# Fitting an antibody to an acidic loop on a DUF1993 protein

A glutamate sits in an acid-rich loop of this DUF1993 domain-containing protein from Hypocreales, facing an arginine and a lysine from the starting antibody Fv. All structures and binding outcomes here come from computation; none has been measured.

Target: MSYTLYDSSIILARDALKSLKAILKKAAEHSNADILTSARLYENMFPFSFQVFMVADIAQKVVARTSGMEPLSQERDLETFEAMQARIEQALEIVNKADKELISKRAEETVQVEIGGDKTAEMQSRNYVNGYALPVAFFHLLMAYAILRKEGVLLGKMDYLKSFLGQYLS

Starting Fv: VH: QVQLQESGPGLVKPSQTLSLTCSFSGFSLSTSSSGVGWIRQPSGKGLEWLAHIYRNDKTYYNPSLKSRLTISKDTSKNQVSLKITSVTAADTAVYFCARLSSNFYTLKDWGQGTLVTVSS VL: DIQMTQSTSSLSASVGDRVTITCRASQDITGFWSWYQQKPGKAVKLLIYYNGMLSSGVPSRFSGSGSGTDYTLTISSLQQEDFATYFCLQHRPQLATFGQGTKLEIK

This is the structural model for those sequences.
Amino acid sequence: MSYTLYDSSIILARDALKSLKAILKKAAEHSNADILTSARLYENMFPFSFQVFMVADIAQKVVARTSGMEPLSQERDLETFEAMQARIEQALEIVNKADKELISKRAEETVQVEIGGDKTAEMQSRNYVNGYALPVAFFHLLMAYAILRKEGVLLGKMDYLKSFLGQYLS
Amino acid sequence: QVQLQESGPGLVKPSQTLSLTCSFSGFSLSTSSSGVGWIRQPSGKGLEWLAHIYRNDKTYYNPSLKSRLTISKDTSKNQVSLKITSVTAADTAVYFCARLSSNFYTLKDWGQGTLVTVSS
Amino acid sequence: DIQMTQSTSSLSASVGDRVTITCRASQDITGFWSWYQQKPGKAVKLLIYYNGMLSSGVPSRFSGSGSGTDYTLTISSLQQEDFATYFCLQHRPQLATFGQGTKLEIK
């Protein structure tokens, strides 16, 4: 069995999106769902909807950059649950169409990455995935989880973990 | 489509209380994370933020106006009101209301403004 | 208190020019800045938010950037409809502060 960059990047990005989708569904069913979009851990931190945007955005960027393509530039202000749900589904569609052979062959090819403050860096695809993209995805997924938990949404660790682990359980 | 419209007295005498109403459509404070803010502009001068209110009745005020401001809402009428006590000529301005999008703290949709003159 | 300073009150330029409008914050305002356009007889319009993101329907000739305390709005090729007054804003749940405004006039 060959384990490739696709397995360590695209599969994990897909699983993160599925995990986010599951916790968003629970958020939508919560009695205070209408306040959750802009909920945040602290007044100067970005809201739950921004965490949703970041997970979806980094997932589609992982596909584009590991495939040698241009990523989408998308509206980041997701003001409704419908907008957040649609963004997750769009990202899942992109991730599910990713070319496994192309991505695996490009593991050591360089990519241009925006790293904040209008700065870019050049790094190998595998270093981009391991050092930036997956850490960003998991950070924002956990931030989404934590914000919802603070607001009283009944989430447990398995709500987060099931989309990663469940596919490997019999 | 989001729309906001200001209404006010036009003319207010010094030392009186100025009352303004923002009527809006296309969003609701009862079912969204949006807020409503008040901004004013004296003739030929810049924009000055006054106050804003969110659906959960949290209110915030420009600290330099030292408790002369009261913002309130009537969610059933889609209205937000602003009162300014003890007005002077310095309160003469065009008054705007705007929809505050809470995610990035942006004033996304603005009314056209209403002129209020403080004069004896 | 966070203050926003637009030291240039008026700027003259011609159609086709590249124009930069500057705003200085009294402290770092990570991620909570925006730019607005005001024209007589029209509603004020949000142009730029969060790290230079364009608001919906804003032409790509507009861009915003900033780091630390210095924030800019740039129009890469000025059009006739861009003559207006431009305001920067810092906004947080408890406090919002506009710059003084910069009027962009035809030369």

H: and L: mark the antibody's heavy and light chains, each numbered sequentially. Residues without a prefix belong to the target.

That glutamate is E79. In CDR-H3, H:R99 and H:K108 form salt bridges with it, H:K108 also pairs with D77, and H:N103 hydrogen-bonds to S49, D77 and the L78 backbone. Nearby, H:R55 pairs with D34, while CDR-L2 rests on F46 and R76.

## The flanks: R40 and R76

The H:Y105E candidate is a drop, predicted to bind far worse than the start. This CDR-H3 tyrosine only grazes R40, yet with glutamate the model finds no reliable pose. Although R40 is positive, the site is acidic overall and may repel the added charge.

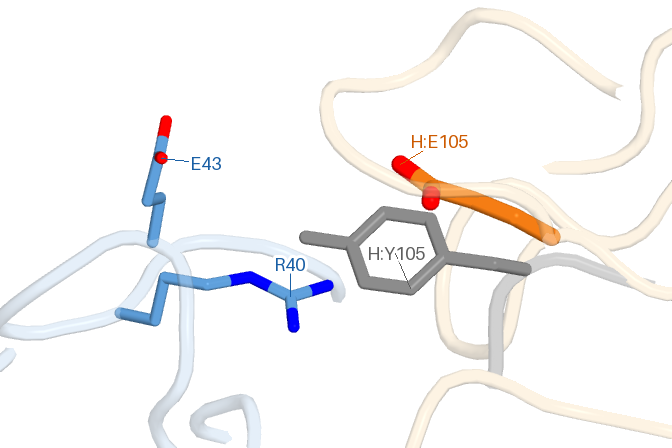
H:Y105E near R40 and E43, with the old side chain gray, the new one orange and target residues blue. Throughout, dashed lines are the polar contacts of just the one model drawn; the text follows the consensus of the predictions, so the two can differ.

Together, L:M53Y and L:L54K in CDR-L2 weaken predicted binding. The tyrosine keeps methionine's contact with R76 and adds F50, while L:54 makes no lasting contact in either form. The contacts don't explain the decline, and neither swap can be singled out.

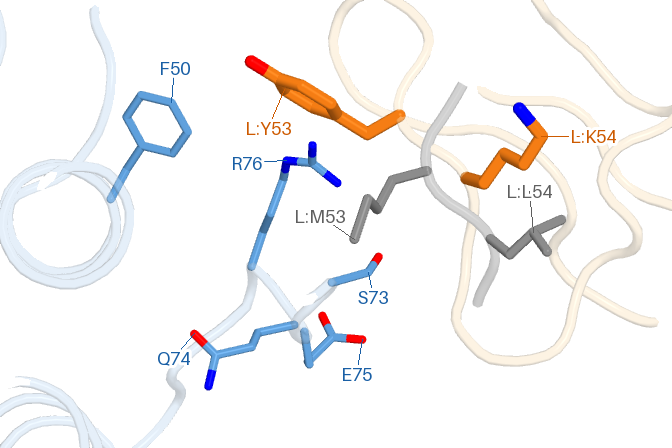
L:M53Y and L:L54K with F50, R76 and neighboring target residues.

## The heavy chain around E79

If H:S33A is tested, it should come out ahead of the start, so it becomes the best design so far. The CDR-H1 serine only brushes D34, T37 and S38. Alanine packs against T37 and E79, and its backbone hydrogen-bonds to that of E79. H:S32 and H:S34 also bond to E79, though H:R55 loses its salt bridge. Shedding the hydroxyl may let the loop settle closer.

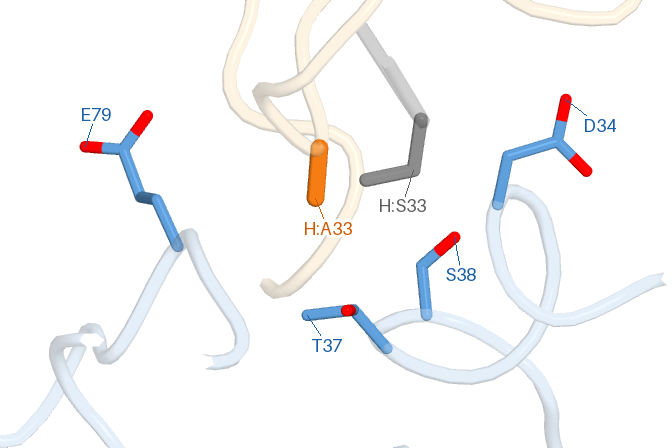
H:S33A with D34, T37, S38 and E79.

The H:K108Y mutant should bind far less avidly than the best design so far. Tyrosine touches and hydrogen-bonds to D77, but lysine's salt bridges to D77 and E79 are gone. A neutral ring seems a poor substitute for positive charge among these acids.

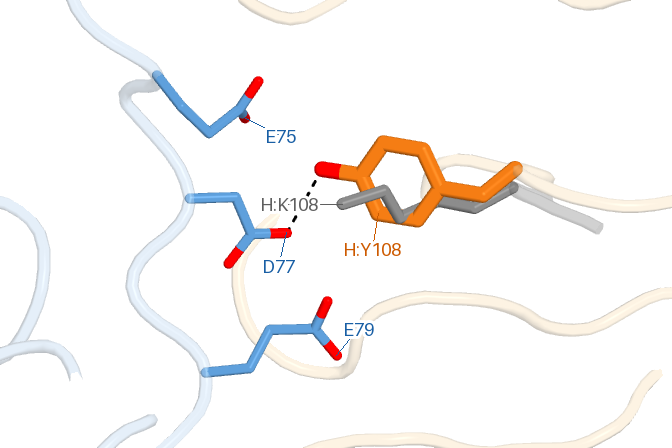
H:K108Y with E75, D77 and E79.

With H:S102T in CDR-H3, predicted affinity decreases. The backbone hydrogen bond to R40 survives, but H:S32 and H:A33 lose hold of E79. The extra methyl may nudge the heavy chain out of position.

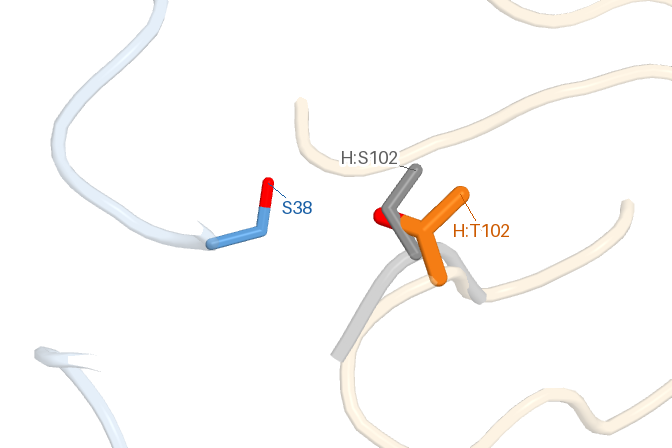
H:S102T beside S38.

## The light chain around F46

In the model, L:Y50V appears to boost binding, and it joins H:S33A in the best design so far. Tyrosine lies against F46, whereas valine packs on F50 and R76 and bonds to R76 through its backbone. L:N51 picks up F46, and H:F104 reaches P47. A compact hydrophobic side chain probably lets CDR-L2 sit more snugly.

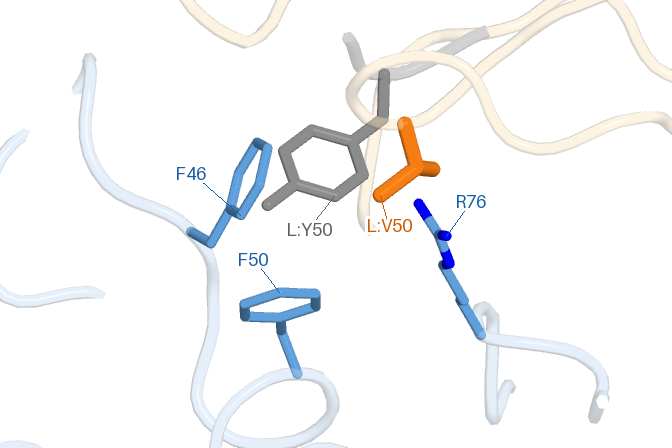
L:Y50V with F46, F50 and R76.

The candidate pairing H:T31N with L:G31L is a drop, expected to bind worse. H:31 trades a faint contact with T80 for one with D34. In CDR-L1, leucine packs on F46, which glycine only skims, but L:N51 loses F46 and H:Y105 loses a hydrogen bond to R40. Leucine may crowd its neighbors, though either swap could be responsible.

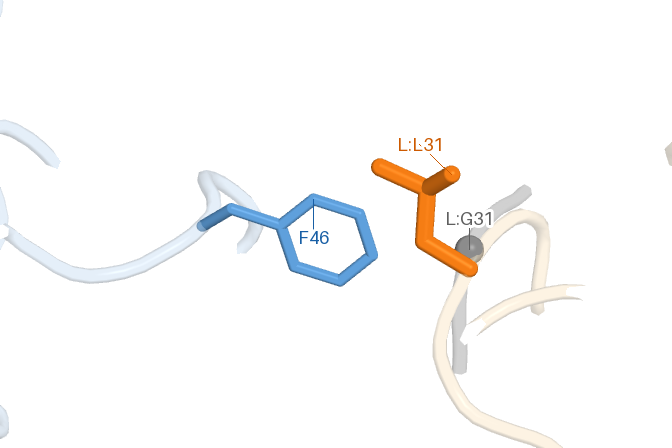
L:G31L beside F46.

## The rim: T37 and N44

H:A33Y weakens predicted binding. The ring spreads over D34, T37, E79 and T80, but the backbone bond to E79 disappears, as does the bond from H:S34. Its bulk plausibly props the loop away.

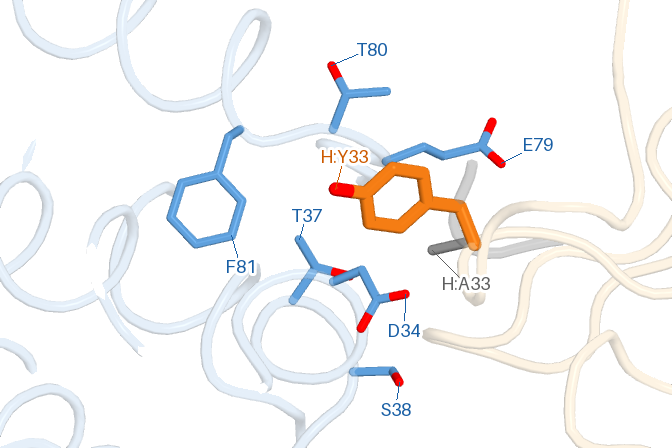
H:A33Y with D34, T37, E79, T80 and their neighbors.

If L:T30V is tested, it should come out about level with the best design so far, so it is not kept. Threonine has no stable target contact and valine merely grazes N44, suggesting that this CDR-L1 position contributes little.

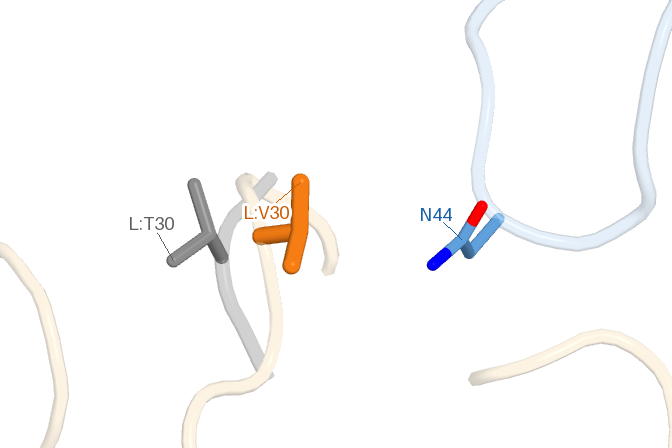
L:T30V beside N44.

## The polar center and its surroundings

The H:N103V mutant should bind far less avidly. Asparagine touches P47 and hydrogen-bonds to S49, D77 and the L78 backbone, while its own backbone bonds to R40. Valine packs on P47, D77 and E79 but makes none of those bonds, probably leaving polar groups covered without partners.

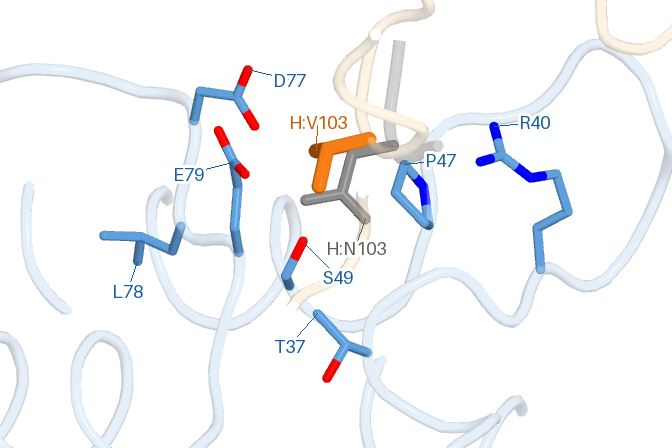
H:N103V among R40, P47, S49, D77, L78 and E79.

With H:A33H and L:M53K together, predicted affinity decreases. Histidine contacts D34 and T37 but gives up E79. Lysine keeps R76 and trades methionine's packing on Q74 and E75 for hydrogen bonds to S73 and the Q74 backbone. The result echoes the bulky H:A33Y, although the lysine may contribute too.

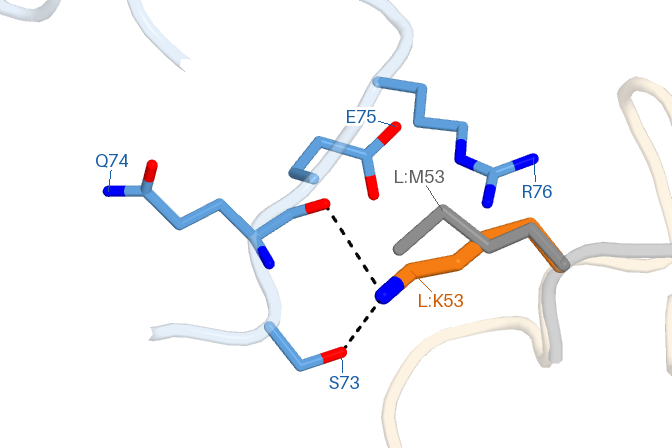
L:M53K with S73, Q74, E75 and R76.

In the model, H:N103D appears to compromise binding severely. No dependable pose remains. Aspartate has nearly asparagine's shape, but its side chain cannot donate hydrogen bonds and would put a negative charge beside D77. Alongside the valine result, this suggests that the neutral amide matters.

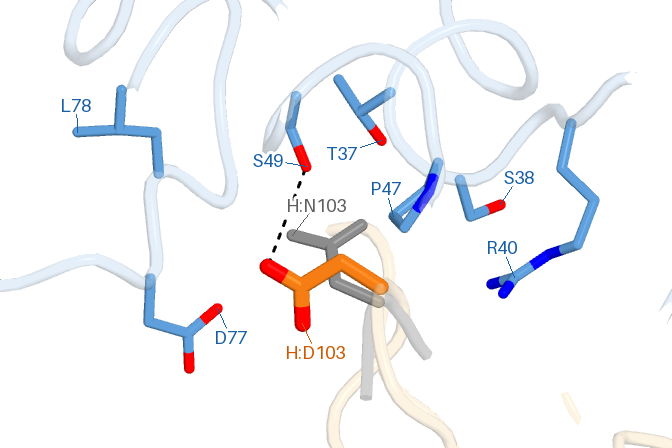
H:N103D among R40, S49, D77, L78 and their neighbors.

## From D34 across to E79

The H:A33T candidate brings no clear predicted gain or loss, and alanine stays. Threonine leaves E79 to pack on I35 and S38, while H:S101 picks up a hydrogen bond to E79. A modest side chain can apparently find another fit, so alanine's backbone bond is not indispensable.

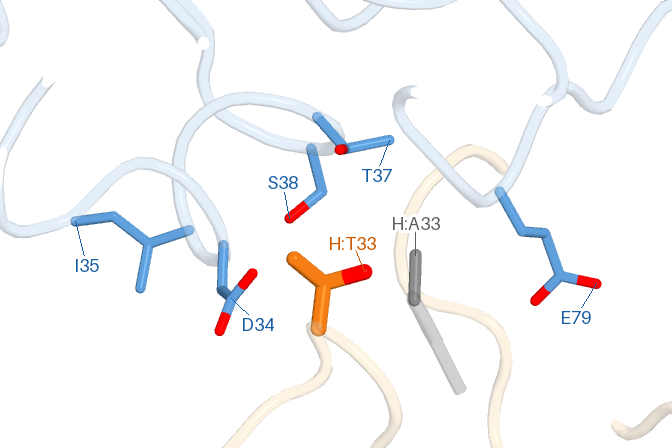
H:A33T with D34, I35, T37, S38 and E79.

H:R55E in CDR-H2 leaves predicted binding about as is, and is not carried forward. Arginine packs against D34 and, in the best design so far, again forms a salt bridge with it. Glutamate bonds to S38 instead. Tolerance of a charge reversal suggests that this bridge adds little or is easily replaced.

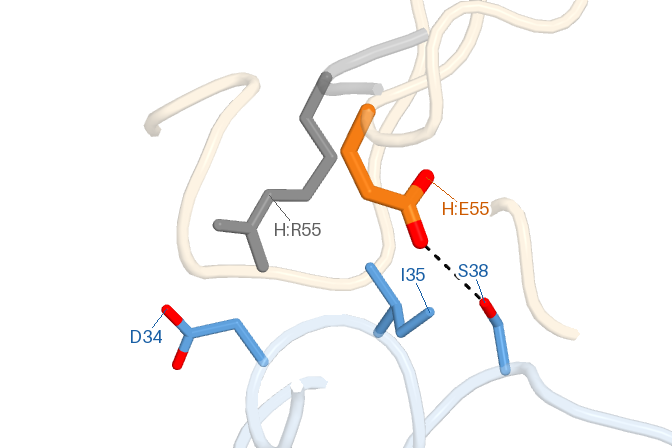
H:R55E with D34, I35 and S38.

If H:R99K and L:G31A are tested together, they should come out ahead of the best design so far, and both are kept. Lysine preserves arginine's salt bridge to E79, and alanine, like glycine, only skims F46. Elsewhere, H:S32 bonds to E79, H:A33 regains T37 and L:Y49 bonds to R76, while other contacts lapse, including H:K108's bridge to D77. A subtle repositioning may explain the gain, but neither swap can take the credit alone.

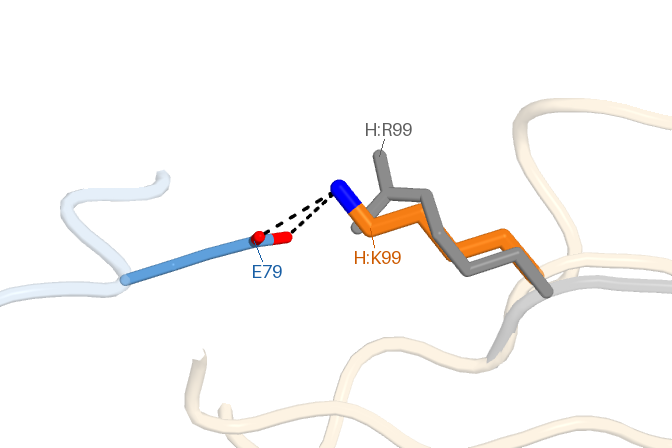
H:R99K beside E79.

## What this target wants

The overall best design carries H:S33A, H:R99K, L:G31A and L:Y50V. It is predicted to bind far better than the start, with a confidently modelled interface.

Final Fv: VH: QVQLQESGPGLVKPSQTLSLTCSFSGFSLSTSASGVGWIRQPSGKGLEWLAHIYRNDKTYYNPSLKSRLTISKDTSKNQVSLKITSVTAADTAVYFCAKLSSNFYTLKDWGQGTLVTVSS VL: DIQMTQSTSSLSASVGDRVTITCRASQDITAFWSWYQQKPGKAVKLLIYVNGMLSSGVPSRFSGSGSGTDYTLTISSLQQEDFATYFCLQHRPQLATFGQGTKLEIK

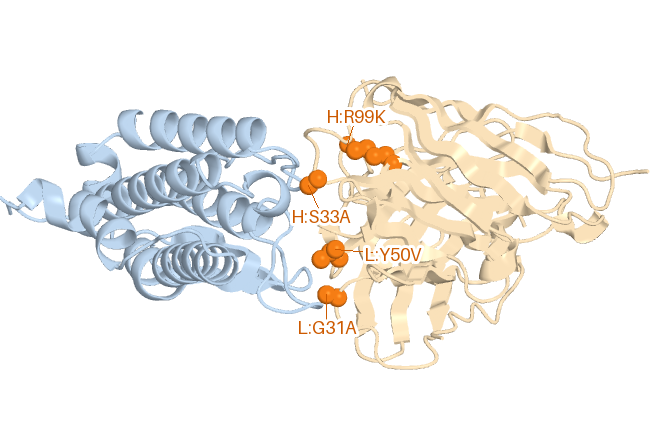
The final complex, with the target pale blue, the binder pale orange and side chains that differ from the start as orange spheres.

The predictions favor an interface centered on CDR-H3. H:N103 supplies a neutral amide for S49, D77 and the L78 backbone. Positive side chains at H:99 and H:108 meet the acidic loop, pairing with E79 and E75 respectively in the final model. Serine is preferred to threonine at H:102, and tyrosine to glutamate at H:105.

Around that center, compact side chains fare well: alanine or threonine at H:33, and valine at L:50, which ends up against F46 while L:M53 covers F50 and R76. H:55 and L:30 tolerate the swaps tried.

The predictions argue against acids at H:103 or H:105, a hydrophobic replacement for H:N103, losing the charge at H:108, and large rings at H:33, even when they touch more of the target.